Student: The target is a bacterial DUF1203 domain-containing protein, with this sequence: MSYKVVPIPSEIARGVRETMRAPQYQHPAFADVAKGYGPCRQCLKTFVRDADERILFTYNSFENLSPLPLPGPVFIHKNECRAYDGDGFPPDLVALPLLFEGFGRDSELLIREPVEKDAIDAQLARIFASAGVRYVNIRNAEAGCFVARVDRA

The starting minibinder is: SPIEKLEEILKEIQEEMKEEEDPEEIIRLAHLGQAIDRLKDSLRRNSPNIEEDLKDLFKWFVRVAKDLDKDISERLKDVIEEIAEEKGFDFFS

Folding the sequences together gives this model.
């Protein structure tokens, strides 16, 4: 089984950088120098603390639901970066405290597990083999923020 | 029911987020709303994650409560306590 880790859509990241407004409610985004590891939700790399600039805004990880739930906080690099497009799990995420959340057809939460850093491929294969799982969201285990989506490839 | 109370509070938080202009307050409200939504879903499914989700909601409630509308804050506190009592969790002693 193969999978693809999917960052926030590049048009969303571009729109936020251009307008400094969040996509769903159009409320203000704000920028600062990174005080933690992030990661950036576009390139899926960790920030260099005290050096990289970031934009904090809210984003809905459950696109295509109606009605959408409340959006949650996410970071991107303030300066344009390249969206992650690799075939495997992003290297910068492996050591982070993460959760996998497996969702069904109506974004029903079916499985929630801590990411097992030494067995990520096998863990994702097992989650996707579970009945009804359609996609996975990666969340930060400490703050609960959305990081990236995982689809079957 | 606790689920219905959480749904009402979520709608009110959503309206507050739409009106808020302070980015830091918007982010705090977003964290709180996500914690409420996760607990609501766990309750609907009778998930083994209910205790973890309630702890996370209480964490964000404490961080946000003084900046939240007083009525919303009191109602949210009451629902958290109600759920904790019903499930036998001891978060508040």
């Amino acid at each position: 089984m193969s999978y693809k880790v999917v960052p926030i859509p590049s048009e969303i990241a571009r729109g936020v950088r251009e307008t400094m407004r969040a996509p769903q409610y159009q409320h203000p985004a704000f920028a600062d120098v990174a005080k933690g590891y992030g990661p950036c939700r576009q390139c899926l790399k960790t920030f260099v603390r005290d050096a990289d600039e970031r934009i904090l805004f809210t984003y809905n990880s459950f696109e295509n639901l109606s009605p959408l739930p409340l959006p949650g906080p996410v970071f991107i690099h303030k300066n344009e970066c390249r969206a992650y497009d690799g075939d495997g799990f992003p290297p910068d995420l492996v050591a982070l405290p993460l959760l996998f959340e497996g969702f069904g057809r109506d974004s029903e939460l079916l499985i929630r597990e801590p990411v097992e850093k030494d067995a990520i491929d096998a863990q994702l294969a097992r989650i996707f083999a579970s009945a009804g799982v359609r996609y996975v969201n990666i969340r930060n285990a400490e703050a609960g923020c959305f990081v990236a989506r995982v689809d079957r490839a | 029911s606790p689920i219905e109370k959480l749904e009402e509070i979520l709608k009110e938080i959503q309206e507050e987020m739409k009106e808020e202009e302070d980015p830091e307050e918007i982010i705090r409200l977003a964290h709180l709303g996500q914690a409420i939504d996760r607990l609501k879903d766990s309750l609907r499914r009778n998930s083994p994650n209910i205790e973890e989700d309630l702890k996370d909601l209480f964490k964000w409630f404490v961080r946000v409560a003084k900046d939240l509308d007083k009525d919303i804050s009191e109602r949210l506190k009451d629902v958290i306590e109600e759920i904790a009592e019903e499930k036998g969790f001891d978060f508040f002693s």

Tutor: Every structure and binding outcome we discuss is computed by a prediction model, not measured.

Student: What does M17Y do to the binder?

Tutor: It is predicted to be harmless, with no real gain. In helix 1, M17 lies against the target's L70 and P71. Tyrosine also reaches Y25 and H27, with hydrogen bonds to H27 and the P71 backbone. Binder Q34 and K59 lose their contacts, which may offset this. The starting design remains our reference, the best so far.

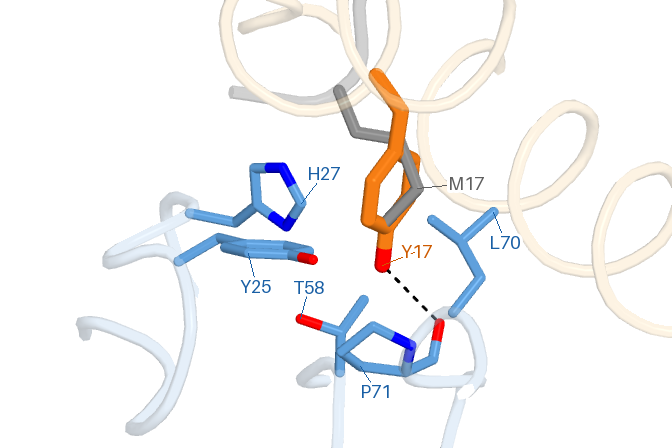
M17Y near target Y25, H27, L70 and P71, with the old side chain gray, the new one orange and target residues blue. In every panel, a dashed line is a polar contact in that particular model; only those that persist from model to model count as bonds in the text.

Student: How about E20Q/A30L?

Tutor: The modelled interaction gets weaker, and the candidate's placement is uncertain. Binder E20, in a loop, only grazes target H27 and P28. A30, in helix 2, sits lightly against target T58 and P71 through P73. Leucine may be too bulky there, but either edit could be responsible.

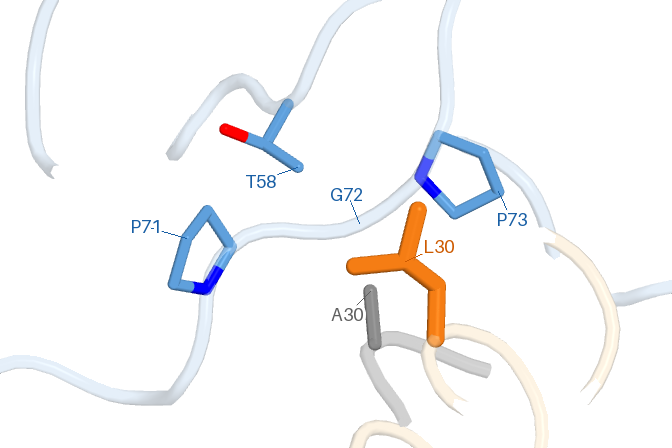
A30L beside target T58, P71, G72 and P73.

Student: And D37S?

Tutor: Predicted affinity hardly moves. Aspartate and serine alike just brush the target's P69 from helix 2, so the charge seems to matter little. The reference stays.

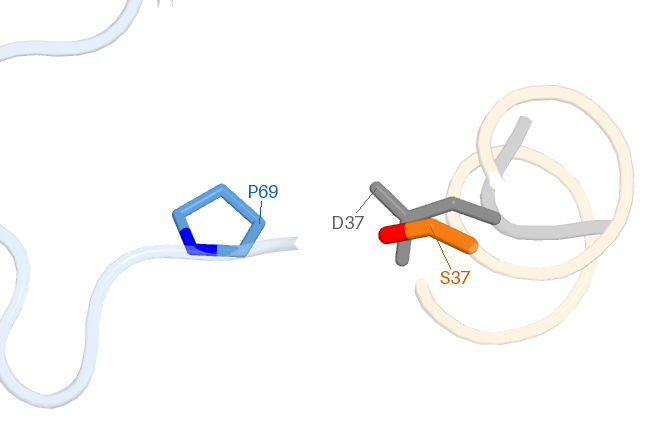
D37S next to target P69.

Student: What happens with I13N/K18T?

Tutor: This pair in helix 1 is expected to reduce affinity, and it leaves no reliable pose. I13 skims target L70, while K18 rests on target Y25. Asparagine is more polar than isoleucine and threonine is shorter than lysine, so either might cover those residues less well. Both also suit a helix less.

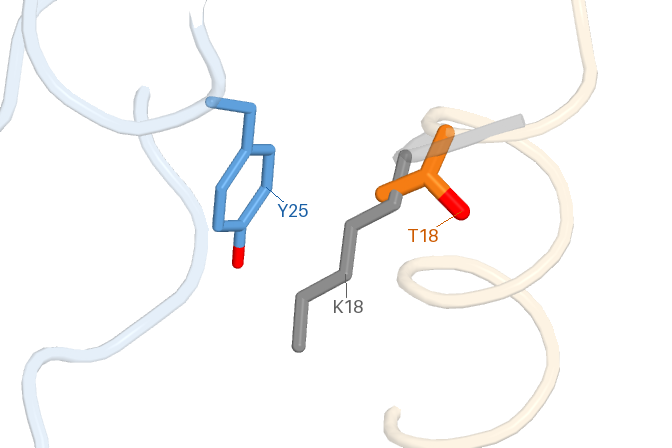
K18T near target Y25, with the variant laid onto the earlier design's pose.

Student: What about P23L?

Tutor: It is predicted to be harmful. Binder P23, at the start of helix 2, sits against the target's F30. Leucine is hydrophobic too, but its longer reach may not fit. That is only an inference, since the candidate cannot be placed with confidence.

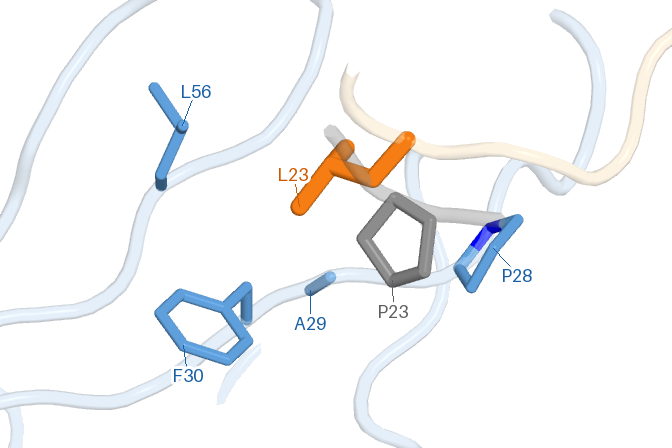
P23L among target P28, A29, F30 and L56.

Student: How does A30K/N49H fare?

Tutor: The modelled interaction gets much weaker, with no dependable pose. Lysine puts a long, charged chain where the binder's small A30 faces target P71 through P73. In helix 3, histidine replaces N49, which touches target R112. Crowding at binder position 30 is plausible again, though the edits are not separated.

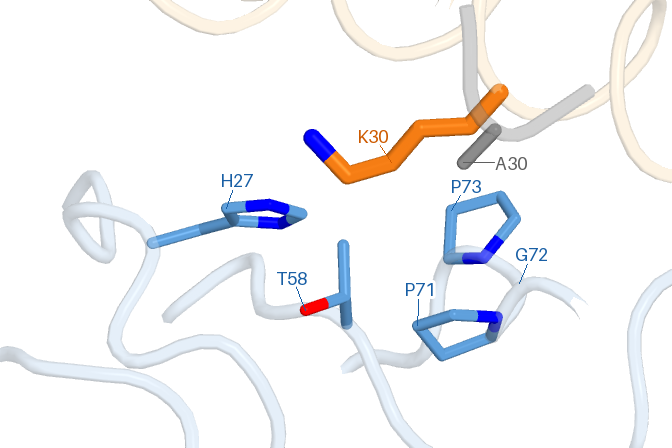
A30K near target H27, T58, P71, G72 and P73.

Student: What does Q34Y give?

Tutor: Expected affinity is about the same. In helix 2, glutamine lies on target G72, whereas tyrosine meets F62 and R139. Binder H31 and R45 gain hydrogen bonds to the target backbone, while N49 and K59 lose contacts. It looks like an even trade, and the edit is not kept.

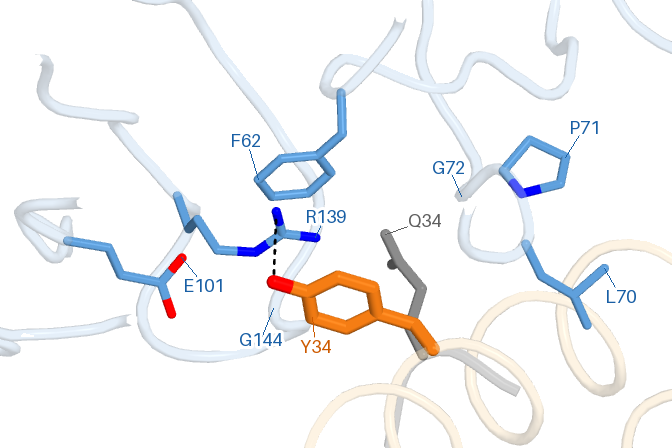
Q34Y with target F62, G72 and R139 among its surroundings.

Student: And R38N?

Tutor: It is predicted to be very harmful, and the pose becomes uncertain. Binder R38, in helix 2, is close to the target's R112 and R139, so removing its positive charge might seem a relief. The contacts don't explain the loss. Perhaps the long side chain supplies a fit that asparagine cannot.

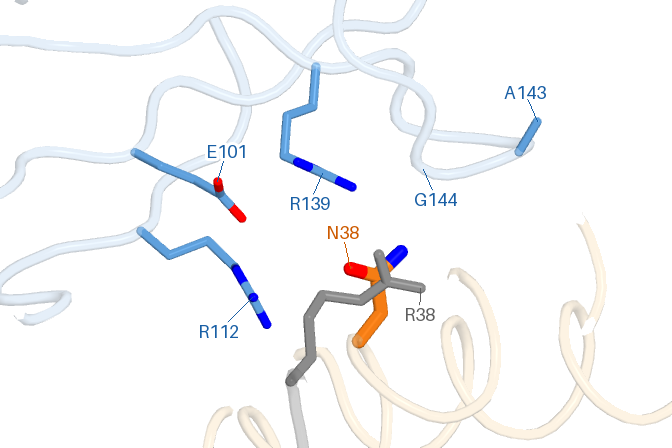
R38N near target E101, R112, R139, A143 and G144.

Student: What comes of A30H/Q34S?

Tutor: These edits are expected to reduce affinity sharply, with no trustworthy placement. Both face the target's stretch around G72 from helix 2. Histidine adds a ring in place of alanine, while serine shortens the side chain lying on G72. Every candidate that enlarges binder A30 has fared poorly, but always with a second edit.

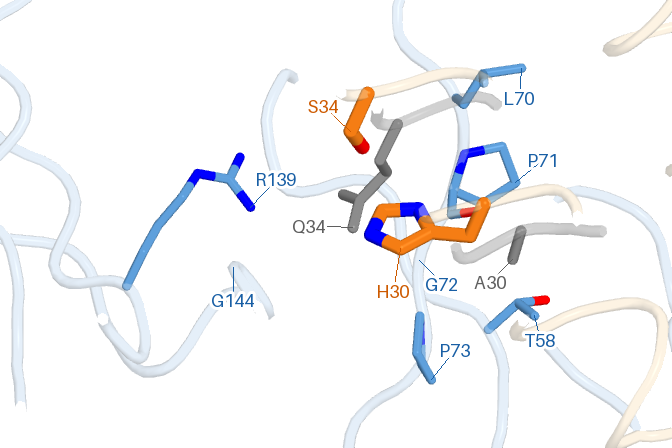
A30H/Q34S facing target T58 and L70 through P73.

Student: What about D53N?

Tutor: That edit is predicted to be harmless. In helix 3, D53 forms a salt bridge with target R112, and neutral asparagine makes a hydrogen bond instead. Binder E52 also comes against R112 as N49 leaves it. The charge pair appears replaceable, but the reference is unchanged.

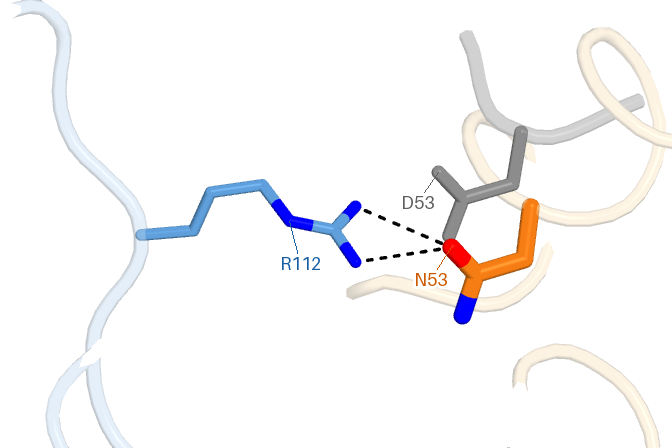
D53N beside target R112.

Student: How does Q34M/R45K do?

Tutor: The modelled interaction holds about level. In helix 2, methionine keeps the contact with target G72 and adds the nonpolar P73 and C145. Lysine still touches target E108, but swaps arginine's salt bridge for a hydrogen bond to the L109 backbone. Gains and losses may cancel, and neither edit is carried forward.

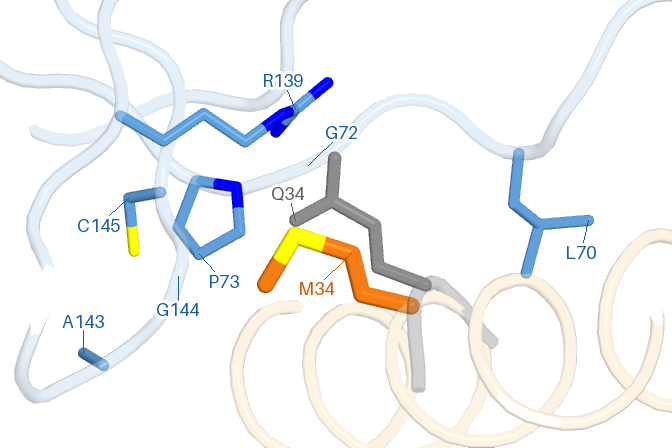
Q34M near target G72, P73 and C145.

Student: And E21P/D53V?

Tutor: Together they are predicted to be neutral. In the binder's loop, E21 grazes target P28, and proline grazes F30 instead. Valine gives up the salt bridge to target R112 altogether, while binder H31 gains contacts with target A143 through C145. Again that bridge looks dispensable. We keep the reference.

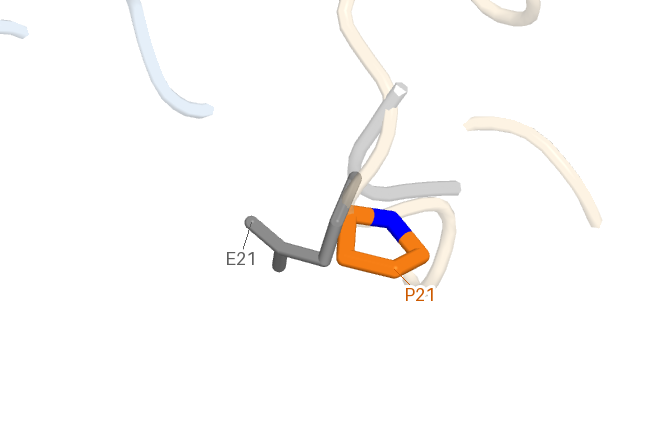
E21P, with the old binder laid onto the new pose and no target residue close enough to be drawn.

Student: What is the effect of I26N?

Tutor: Little change in affinity is expected, so it is not adopted. Isoleucine and asparagine both lie against target H27 from helix 2, although binder Q34 loses touch with target G72. Histidine can accommodate polar or nonpolar neighbours, which may be why a similarly sized substitute is tolerated.

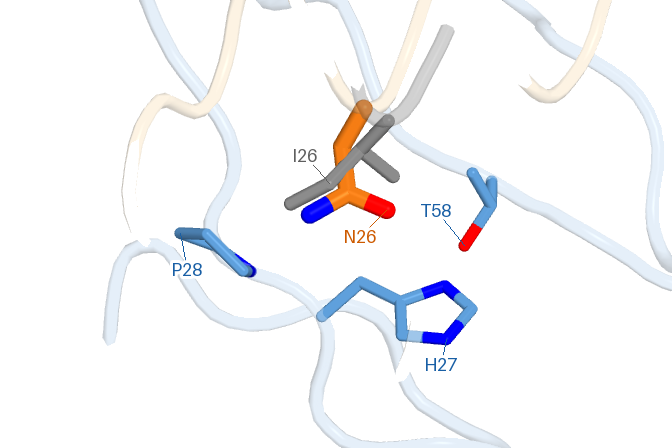
I26N near target H27, P28 and T58.

Student: What about K59I?

Tutor: The modelled interaction weakens. From helix 3, K59 donates a hydrogen bond to the backbone of target E142. Isoleucine cannot do that and finds no lasting contact. Yet several neutral candidates also lose this bond, so its loss alone doesn't explain the result.

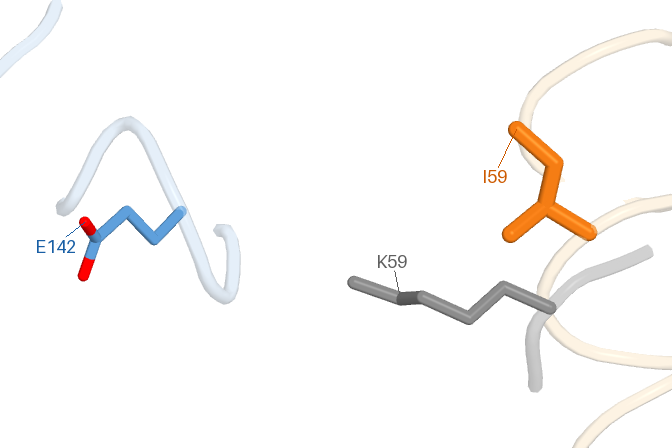
K59I near target E142.

Student: And P23V?

Tutor: It is expected to enhance affinity greatly, and this candidate becomes the reference. Valine rests on target F30 just as proline does, and binder Q34 gains a hydrogen bond to the target's L70 backbone. That bond also appears with the neutral D53N, so the contacts don't account for the size of the gain. Compact valine may seat the start of helix 2 better than either rigid proline or longer leucine.

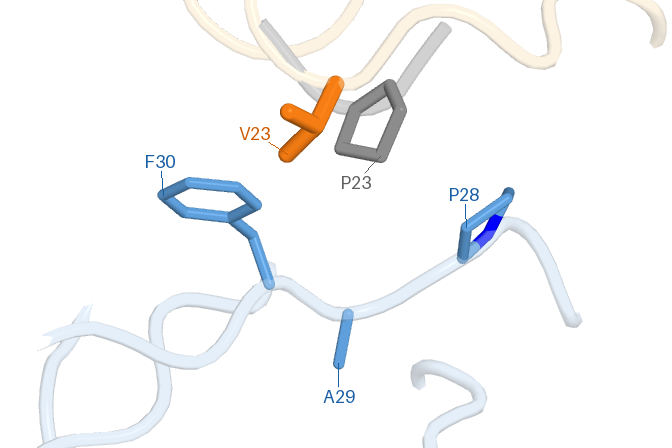
P23V beside target P28, A29 and F30.

Student: What does M17L/R45H do on that background?

Tutor: The pair is predicted to be helpful, and both edits join V23 in the reference. Before the edit, binder M17 now touches target Y25, T58 and P71. Leucine keeps Y25 and P71, trades T58 for H27 and L70, and has a backbone hydrogen bond to H27. At binder position 45, histidine lies on target E108 as arginine does. Leucine may fit this largely nonpolar patch well, but tyrosine makes similar contacts without benefit, and neither edit can take the credit alone.

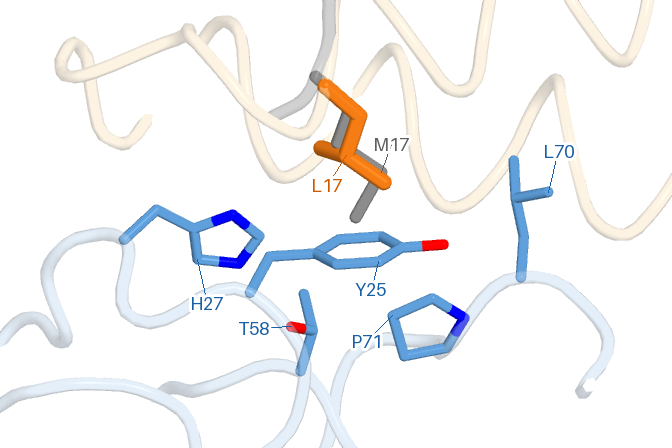
M17L among target Y25, H27, T58, L70 and P71.

Student: How about I26F?

Tutor: The modelled interaction gets far weaker, so I26 stays. Phenylalanine extends beyond target H27 to P28, F30, L56 and T58. Meanwhile, binder Q14 loses its hydrogen bond to target Y25, and L17 loses both its Y25 contact and its bond to H27. The ring may wedge helix 1 away from the target, costing more than its new contacts supply.

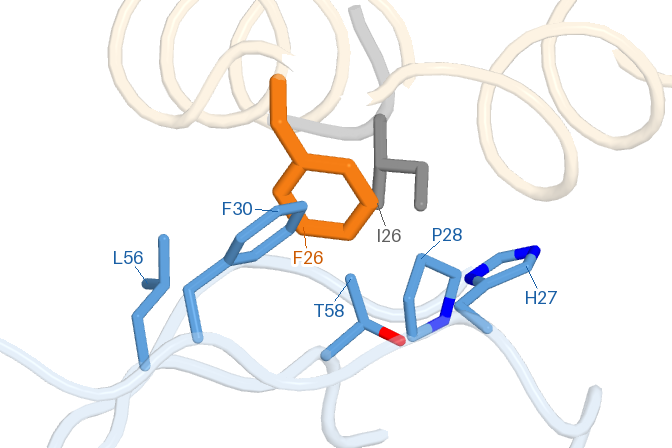
I26F near target H27, P28, F30, L56 and T58.

Student: And V23P/D56Y?

Tutor: This is predicted to be strongly harmful, and the reference stands. Proline returns to touch target F30. In helix 3, binder D56 has no stable contact, while tyrosine hydrogen-bonds to the target's A143 backbone. Binder L17 loses its bond to target H27, and R38 stops lying against target R139. Given the earlier effect of P23V alone, the reversal is the likely cause, though D56Y may contribute.

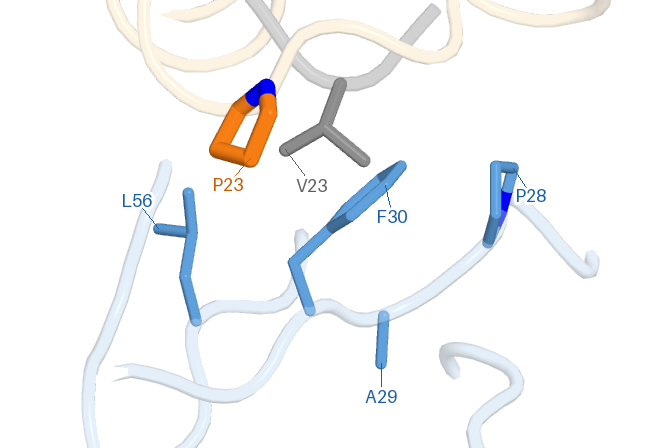
V23P near target P28, A29, F30 and L56.

Student: Which design is best overall?

Tutor: The one carrying M17L/P23V/R45H. It has a confidently modelled interface and is predicted to bind far better than the start. Its sequence is: SPIEKLEEILKEIQEELKEEEDVEEIIRLAHLGQAIDRLKDSLRHNSPNIEEDLKDLFKWFVRVAKDLDKDISERLKDVIEEIAEEKGFDFFS

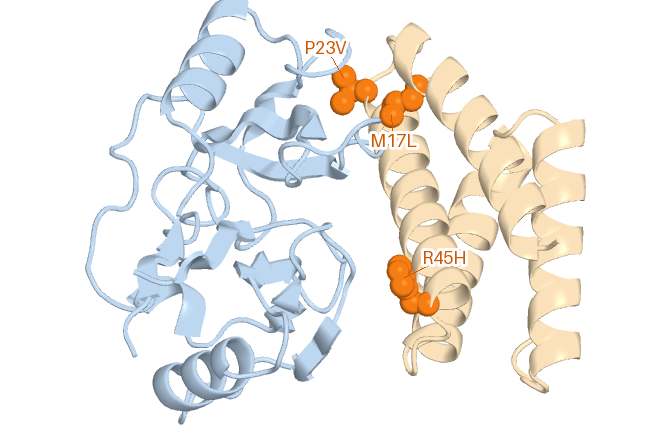
The whole final complex, with the target pale blue, the binder pale orange and the side chains that differ from the start as orange spheres.

Student: So what does this target want from a binder?

Tutor: The predictions favor close, mostly nonpolar packing by modest side chains. In helix 1, binder L10, Q14, L17 and K18 cover the target's Y25, H27, L70 and P71, with glutamine hydrogen-bonding to Y25. In helix 2, V23 meets target F30, I26 meets H27, I27 meets L56, and A30 and H31 meet P73. Valine at binder position 23 is the clearest single preference.

On the polar side, they favor keeping binder R38, which lies against target R139 despite the like charge, and K59, which reaches the E142 backbone. H45 sits on target E108, and E52 and D53 pair with R112, although D53's charge seems optional. Binder positions 34 and 37 also tolerate some change.

The predictions argue against leucine or proline at binder position 23, phenylalanine at 26, asparagine at 38 and isoleucine at 59. More tentatively, they discourage enlarging A30 or changing I13 and K18 together. Extra contacts seem worth having only when the existing fit survives.